The surface covered by this nanobody lies on a KTSC domain-containing protein from Actinomycetes. It spans short helical stretches, adjoining loops and the start of a strand, mixing prolines and aromatic rings with charged side chains.

Target: MRRRAVESSSVRSVGWSDGTLELEYVNGYVYQYLDVPQPTFAALMAASSIGAYVNEHIKPYYDFRES

Starting nanobody: QVQLVESGGGLVQAGGSLRLSCAASGSVSSIIAVGWYRQAPGKERELVAAIRLSSGRPYYADSVKGRFTISRDNAKNTVYLQMNSLKPEDTAVYYCAAPTRLTAELYWGQGTQVTVSS

A model of the two together, with the target as the first chain:
Amino acid sequence: MRRRAVESSSVRSVGWSDGTLELEYVNGYVYQYLDVPQPTFAALMAASSIGAYVNEHIKPYYDFRES
Amino acid sequence: QVQLVESGGGLVQAGGSLRLSCAASGSVSSIIAVGWYRQAPGKERELVAAIRLSSGRPYYADSVKGRFTISRDNAKNTVYLQMNSLKPEDTAVYYCAAPTRLTAELYWGQGTQVTVSS
Repeated sequence: MRRRAVESSSVRSVGWSDGTLELEYVNGYVYQYLDVPQPTFAALMAASSIGAYVNEHIKPYYDFRES
Repeated sequence: QVQLVESGGGLVQAGGSLRLSCAASGSVSSIIAVGWYRQAPGKERELVAAIRLSSGRPYYADSVKGRFTISRDNAKNTVYLQMNSLKPEDTAVYYCAAPTRLTAELYWGQGTQVTVSS
């Protein structure tokens, strides 16, 4: 999956494809969050704090796997 | 459109229990998870617990872990929050909310008041 670099203290890059949101964390781990709508990905990319958005709007609601 | 209706709030003494319900109606197939939020006077709204409807996987904020239990009844399109060992600091308006497959916005209920007296 292609990812874009982002400005965040915790997240290095973000990608989205076919409902899968892929996050690369600054510690090197890569997680895939499942069944994430495209508008939610757009809102994440537009958020003032990407890390805060992930903690508040992604982690509680979407199943995930380590990639 | 999805409508969410909370019930089960009320006044309870510290150490007591309450069970909140969040009933979903309308286009319920569009919701993927339900979260419970609370807002105490003078504070920002905070996520307390959430459950993914397909798997039943729960999430809990640290402040309620071990005391609150979230569950679902998909046949009734209802999510429950069992609140045990209640403390005065649990006093708040409790809202259920749901993300969907279609938008970034949450559908919100109108809220139910929970008051825990000392």

All structures and binding outcomes here came from computation, and none was measured. Nanobody positions are numbered sequentially, without an antibody numbering scheme.

## Round 1: R101S and E105P

R101S with E105P, both in CDR3, was predicted to bind worse than the starting design. Neither sequence could be placed confidently on the target, so no contacts explained the loss of these charged residues being unfavorable. The pair was dropped.

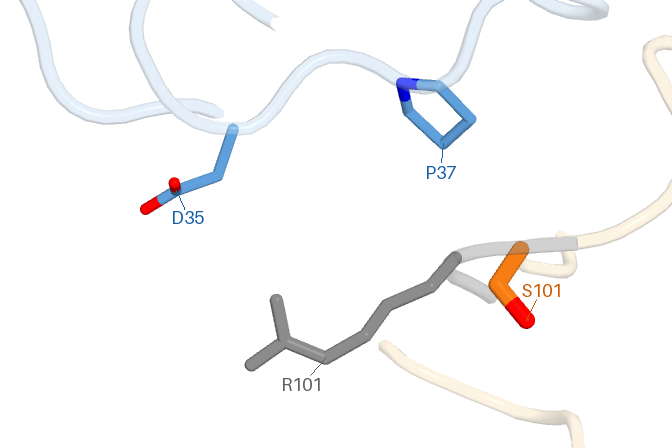
R101S near target D35 and P37, with the old side chain gray, the new one orange and target residues blue. Each close-up shows one of several predicted models, with close polar atoms joined by dashes; the discussion ignores those that don't recur across predictions.

## Round 2: R101G

R101G alone was predicted to be tolerated, with about the same outcome as the start. The binding position remained uncertain, so this revealed little about the arginine's role. The starting design stayed.

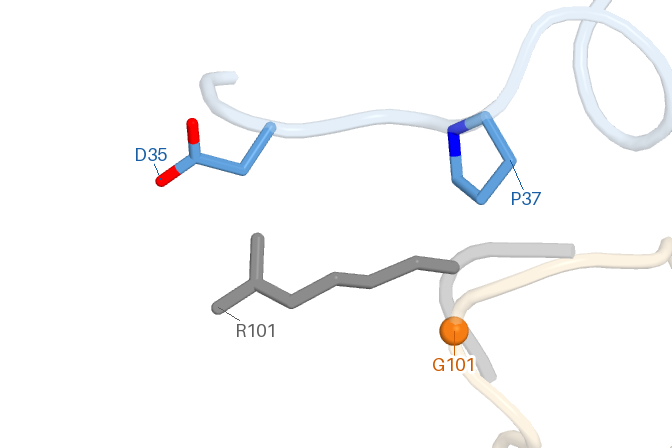
R101G near target D35 and P37.

## Round 3: I32Q, P99K and T103S

Together, I32Q, P99K and T103S were predicted to be highly advantageous. The nanobody now had a defined placement. In CDR1, Q32 hydrogen-bonded to the backbone of target D35 and rested against target P37. In CDR3, K99 lay against target Y61 and Y62, as lysine's long hydrocarbon stem allows, while S103 grazed target P39 and T40. The credit could not be divided, and all three changes were kept.

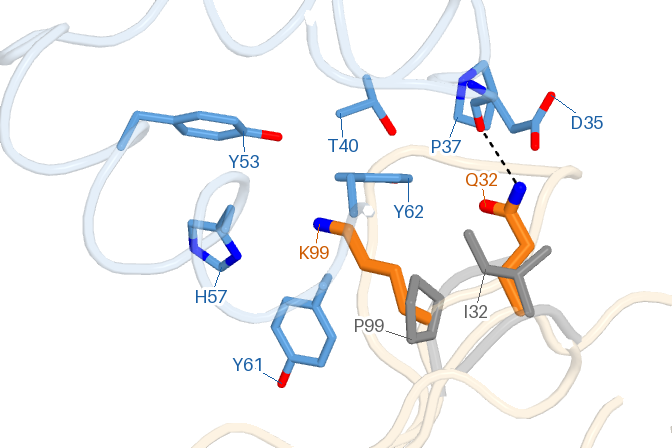
P99K and I32Q with target D35, P37, H57, Y61 and Y62.

## Round 4: Q32N

Q32N was predicted to bind far worse than the best design so far. The shorter amide kept the bond to the target's D35 backbone but lost contact with P37. Binder R52 also lost its salt bridge to D35, instead touching target Y61 and D63. Glutamine's extra length seemed to matter, and it stayed.

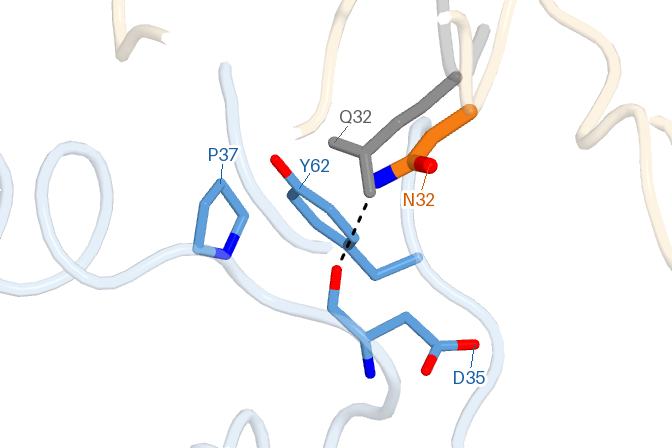
Q32N with target D35, P37 and Y62.

## Round 5: Y59V

The CDR2 change Y59V was predicted to be severely damaging. The tyrosine had rested on target P60, and with valine no reliable complex emerged. Aromatic faces pair well with proline rings, and valine probably offered too little reach and surface. It was rejected.

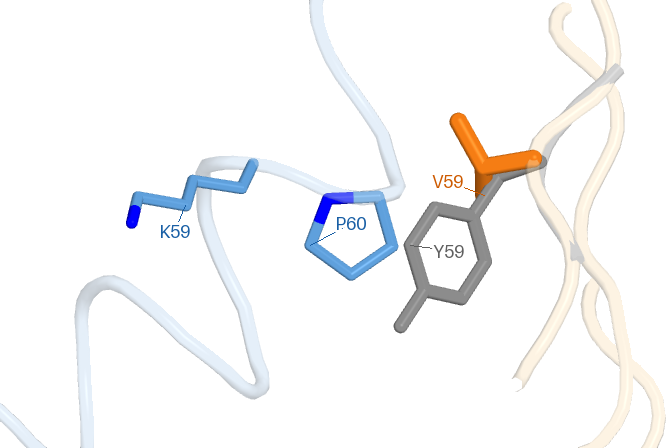
Y59V, laid onto the earlier design's pose, with target K59 and P60.

## Round 6: S55N

Predicted binding worsened with S55N in CDR2. Serine had only brushed target D63, whereas asparagine hydrogen-bonded to it, but binder R57 lost its packing against target F64. The new bond may have cost a more useful contact, and serine was retained.

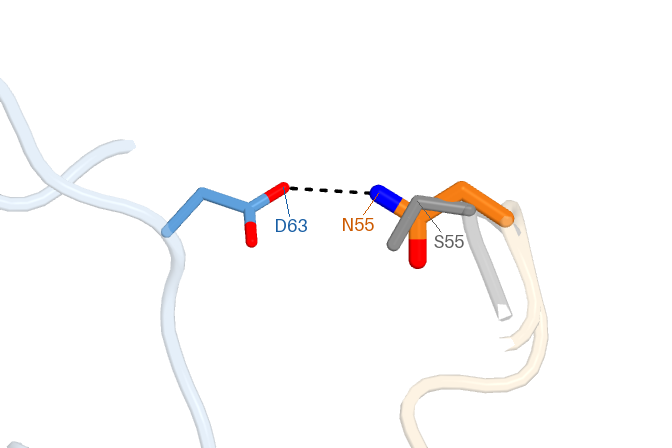
S55N beside target D63.

## Round 7: Y59F

Y59F was predicted to be essentially neutral. Phenylalanine covered target P60 as tyrosine had. Set beside the valine result, this suggested that the ring mattered and the hydroxyl was dispensable. With no gain, tyrosine stayed.

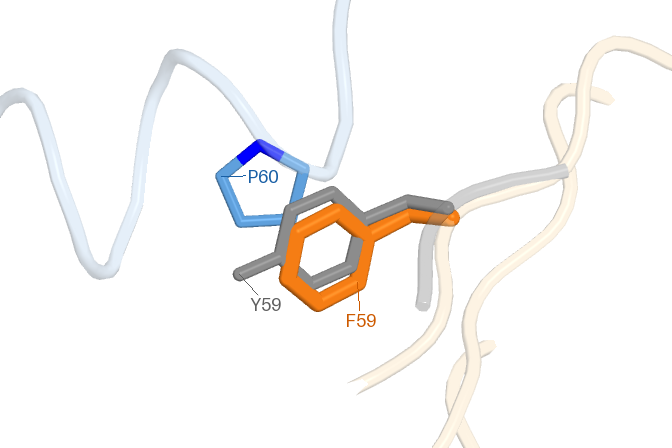
Y59F against target P60.

## Round 8: Q32E

With Q32E, the nanobody was predicted to bind much worse. Glutamine's contacts with target D35 and P37 gave way to an uncertain placement. Glutamate has a similar size, but cannot donate a side-chain hydrogen bond when charged and may have been repelled by D35. It was discarded.

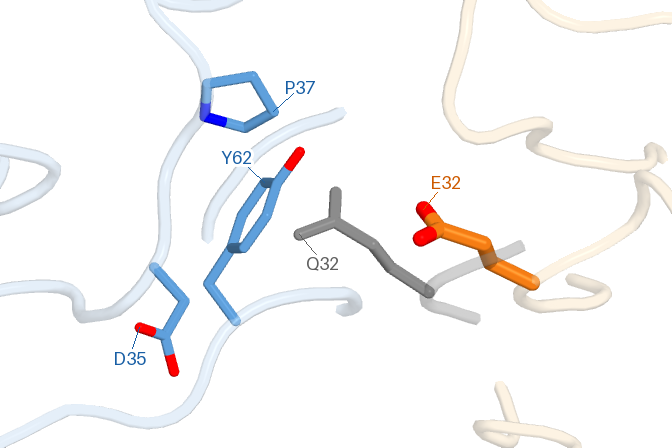
Q32E with target D35, P37 and Y62.

## Round 9: R57L and L106V

R57L and L106V were jointly predicted to be very damaging, and the model no longer settled on a complex. In CDR2, R57 had formed a salt bridge with target D63 and leaned on F64, while CDR3's L106 had only skimmed target H57 and Y61. Losing the charge was the likelier cause, though it was not isolated. Neither change was kept.

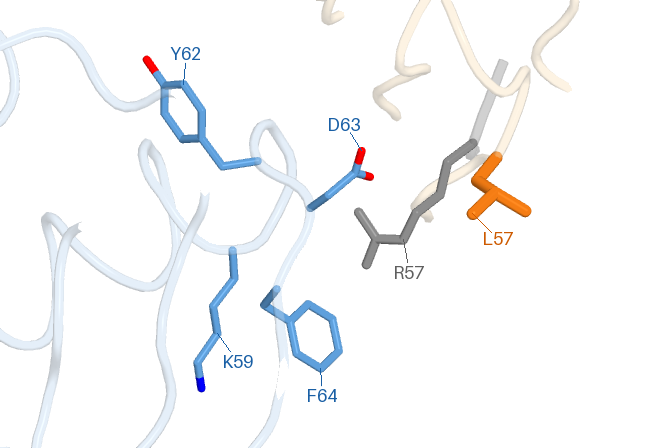
R57L with target K59, Y62, D63 and F64.

## Round 10: A33Q and R52L

Combining A33Q with R52L gave much worse predicted binding, without a dependable placement. CDR1's A33 had sat against target Y61. CDR2's R52 had paired with target D35, bonded to the Y61 backbone and touched Y62. Either crowding at 33 or the replacement at 52 could have been responsible, and both were dropped.

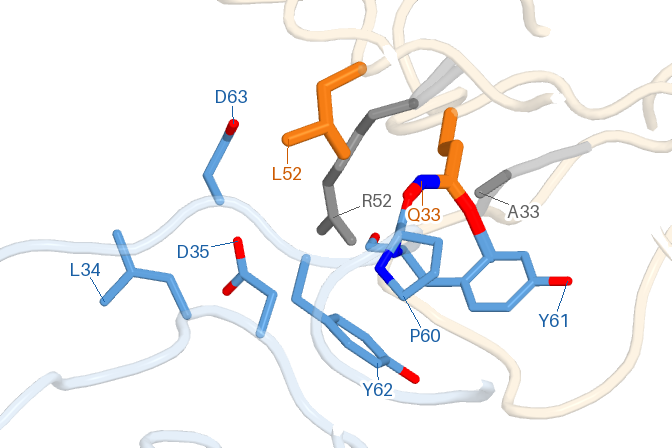
R52L and A33Q with target D35, P60, Y61, Y62 and D63.

## Round 11: A33F, R57H and K99F

A33F, R57H and K99F together were predicted to be heavily damaging, leaving the binding position unresolved. They put rings where binder A33 and K99 had met target Y61, and shortened and largely neutralized the partner of target D63. Any of these could have spoiled the fit, and the set was rejected.

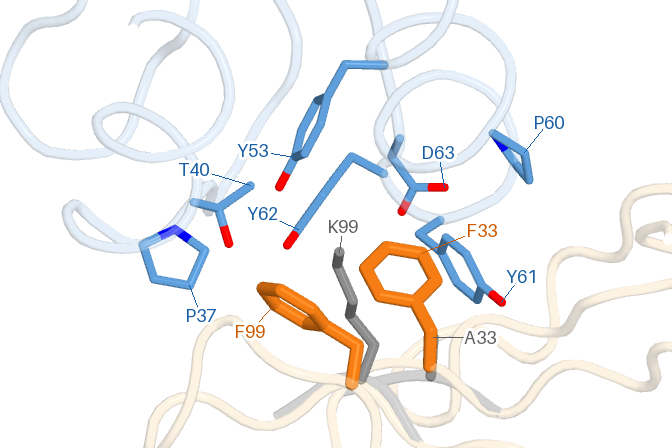
K99F and A33F, laid onto the earlier design's pose, with target P60, Y61 and Y62.

## Round 12: L102Y and L106N

The CDR3 pair L102Y and L106N was predicted to bind better. Y102 only grazed target P39, as leucine had, and N106 gave up leucine's faint contacts with target H57 and Y61. Elsewhere, binder K99 gained packing against H57, and binder R52 against target D63. The benefit may therefore have been indirect. Both changes entered the best design so far.

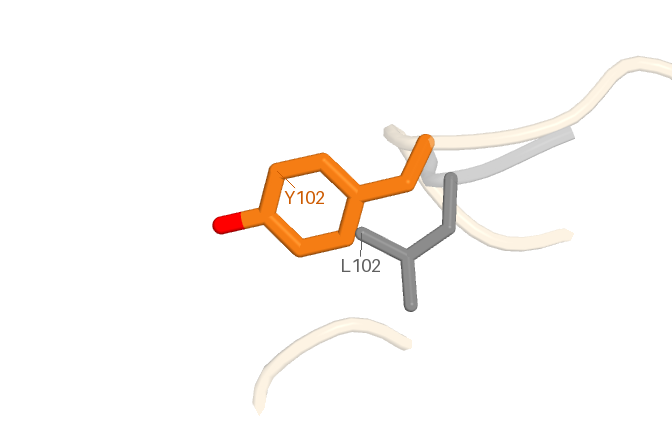
L102Y, with no target residue close enough to be drawn.

## Round 13: Q32I, S103T and A104P

Q32I, S103T and A104P were predicted to be strongly damaging as a group. I32 traded the target's D35 backbone bond and P37 contact for packing on Y62. T103 remained peripheral, and P104 touched target P39 as alanine had. Binder K99 lost its hydrogen bond and packing with target H57. New backbone-mediated bonds from binder R52 and S55 apparently did not compensate, and nothing was carried forward.

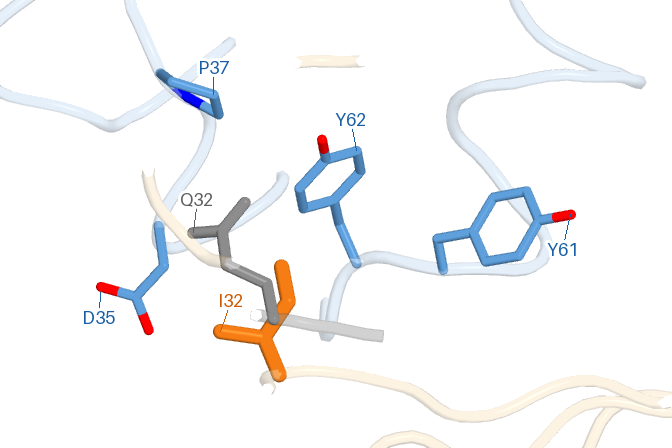
Q32I with target D35, P37, Y61 and Y62.

## Round 14: R52A

R52A was predicted to be advantageous. It removed the salt bridge to target D35, the bond to the Y61 backbone and packing on Y62 and D63, leaving only light contact with Y61 and D63. These losses did not explain the gain, although a small residue may have let its neighbors settle more easily. Alanine was kept.

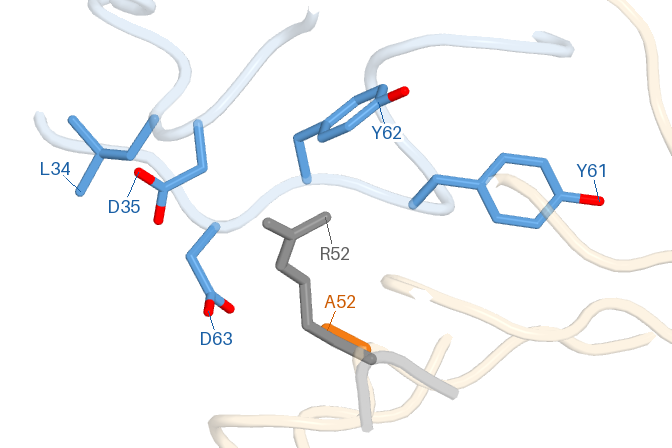
R52A with target D35, Y61, Y62 and D63.

## Round 15: A33V and S55R

Binding was predicted to be far worse with A33V and S55R, and no trustworthy complex was found. In the best design so far, A33 touched target Y61 and S55 hydrogen-bonded to target D63. Both replacements added bulk, which may have outweighed any attraction between arginine and D63. The pair was dropped.

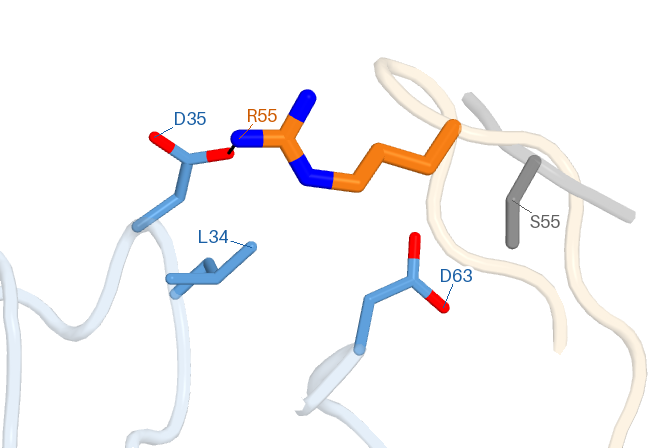
S55R with target L34, D35 and D63.

## Round 16: R57K and S103D

R57K with S103D was predicted to do substantial damage. Arginine had bonded to the target's K59 and Y62 backbones while engaging D63 and F64. Lysine barely reached Y62, D63 and F64, and D103 stayed as marginal as serine near target P39 and T40. This suggested that arginine's broad, hydrogen-bonding tip mattered beyond its charge, though the added acid could have contributed. Neither was retained.

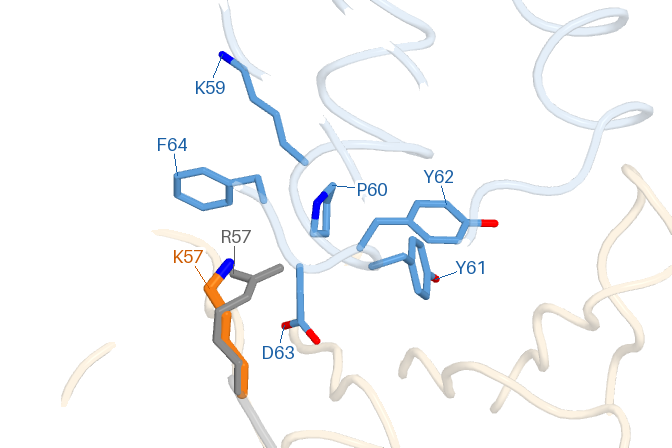
R57K with target K59, Y62, D63 and F64.

## Round 17: A33I and S103V

The pairing of A33I and S103V was predicted to bind much worse. I33 touched target Y62 as well as Y61, while V103 still only brushed target P39 and T40. Binder A50 lost contact with target P60, and binder R57 gained packing on target D63 but lost F64 and its bond to the K59 backbone. Isoleucine may have wedged the surfaces apart. Both changes were rejected.

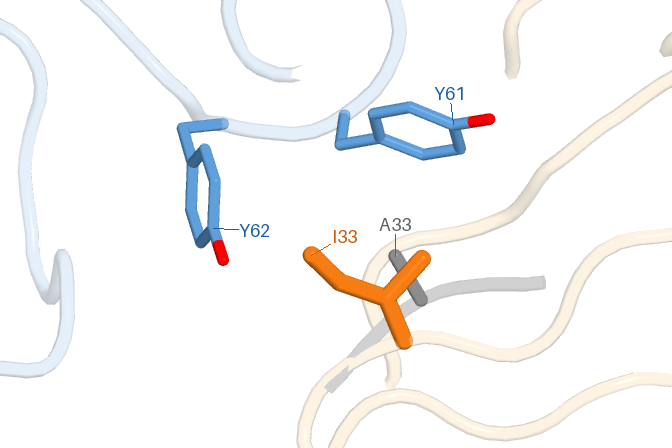
A33I against target Y61 and Y62.

## Round 18: Q32I

On its own, Q32I was predicted to be severely damaging. Isoleucine packed against target P37 and Y62 but could not make glutamine's bond to the D35 backbone. Together with the asparagine and glutamate results, this suggested a need for both reach and a neutral hydrogen-bond donor. Glutamine stayed.

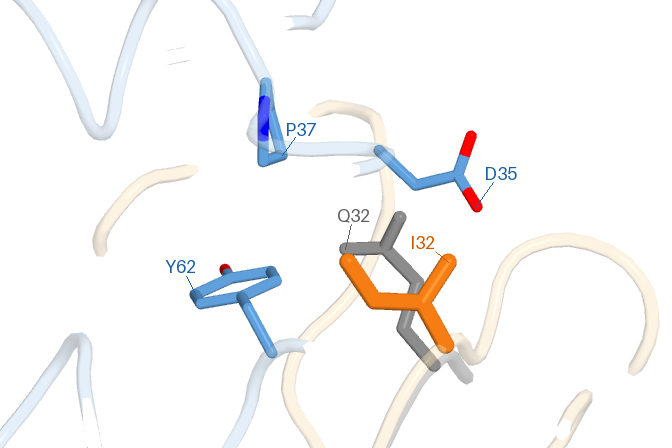
Q32I with target D35, P37 and Y62.

## What the predictions favor

The best design overall came from round 14 and carried I32Q, R52A, P99K, L102Y, T103S and L106N. It had a confidently modelled interface and was predicted to bind far better than the start.

Final nanobody: QVQLVESGGGLVQAGGSLRLSCAASGSVSSIQAVGWYRQAPGKERELVAAIALSSGRPYYADSVKGRFTISRDNAKNTVYLQMNSLKPEDTAVYYCAAKTRYSAENYWGQGTQVTVSS

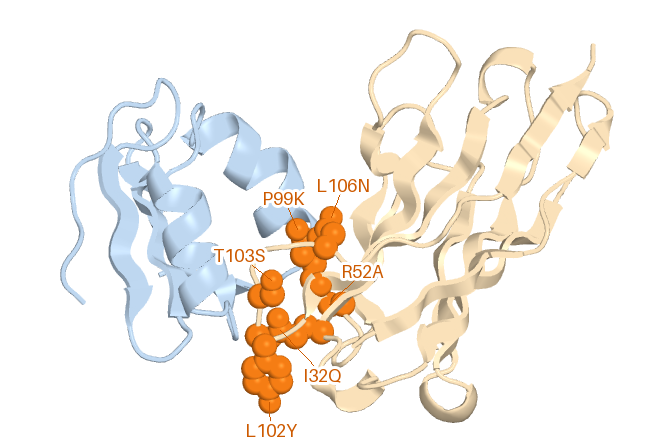
The whole final complex, with the target pale blue, the binder pale orange and side chains that differ from the start as orange spheres.

The modelled interface centered on target P60 and Y61. Binder L47 and A50 packed against both, framework Y37 hydrogen-bonded to Y61, and A33 and K99 lay against that same ring. K99 also bonded to target H57, while binder A104 touched target P39.

The clearest preferences, from single changes, were for glutamine at binder position 32 facing target D35 and P37, an aromatic ring at 59 over target P60, alanine over arginine at 52, and serine over asparagine at 55. Combined changes also pointed to arginine at binder position 57 for target D63, F64 and the nearby backbone, lysine at 99, and alanine at 33, where every larger residue appeared in a variant predicted to bind far worse.

The predictions argued against shortening glutamine 32 or making it acidic or hydrophobic, removing the ring at 59, and adding bulk beside target Y61. They favored preserving the fit around P60 through F64 over adding an isolated hydrogen bond or salt bridge.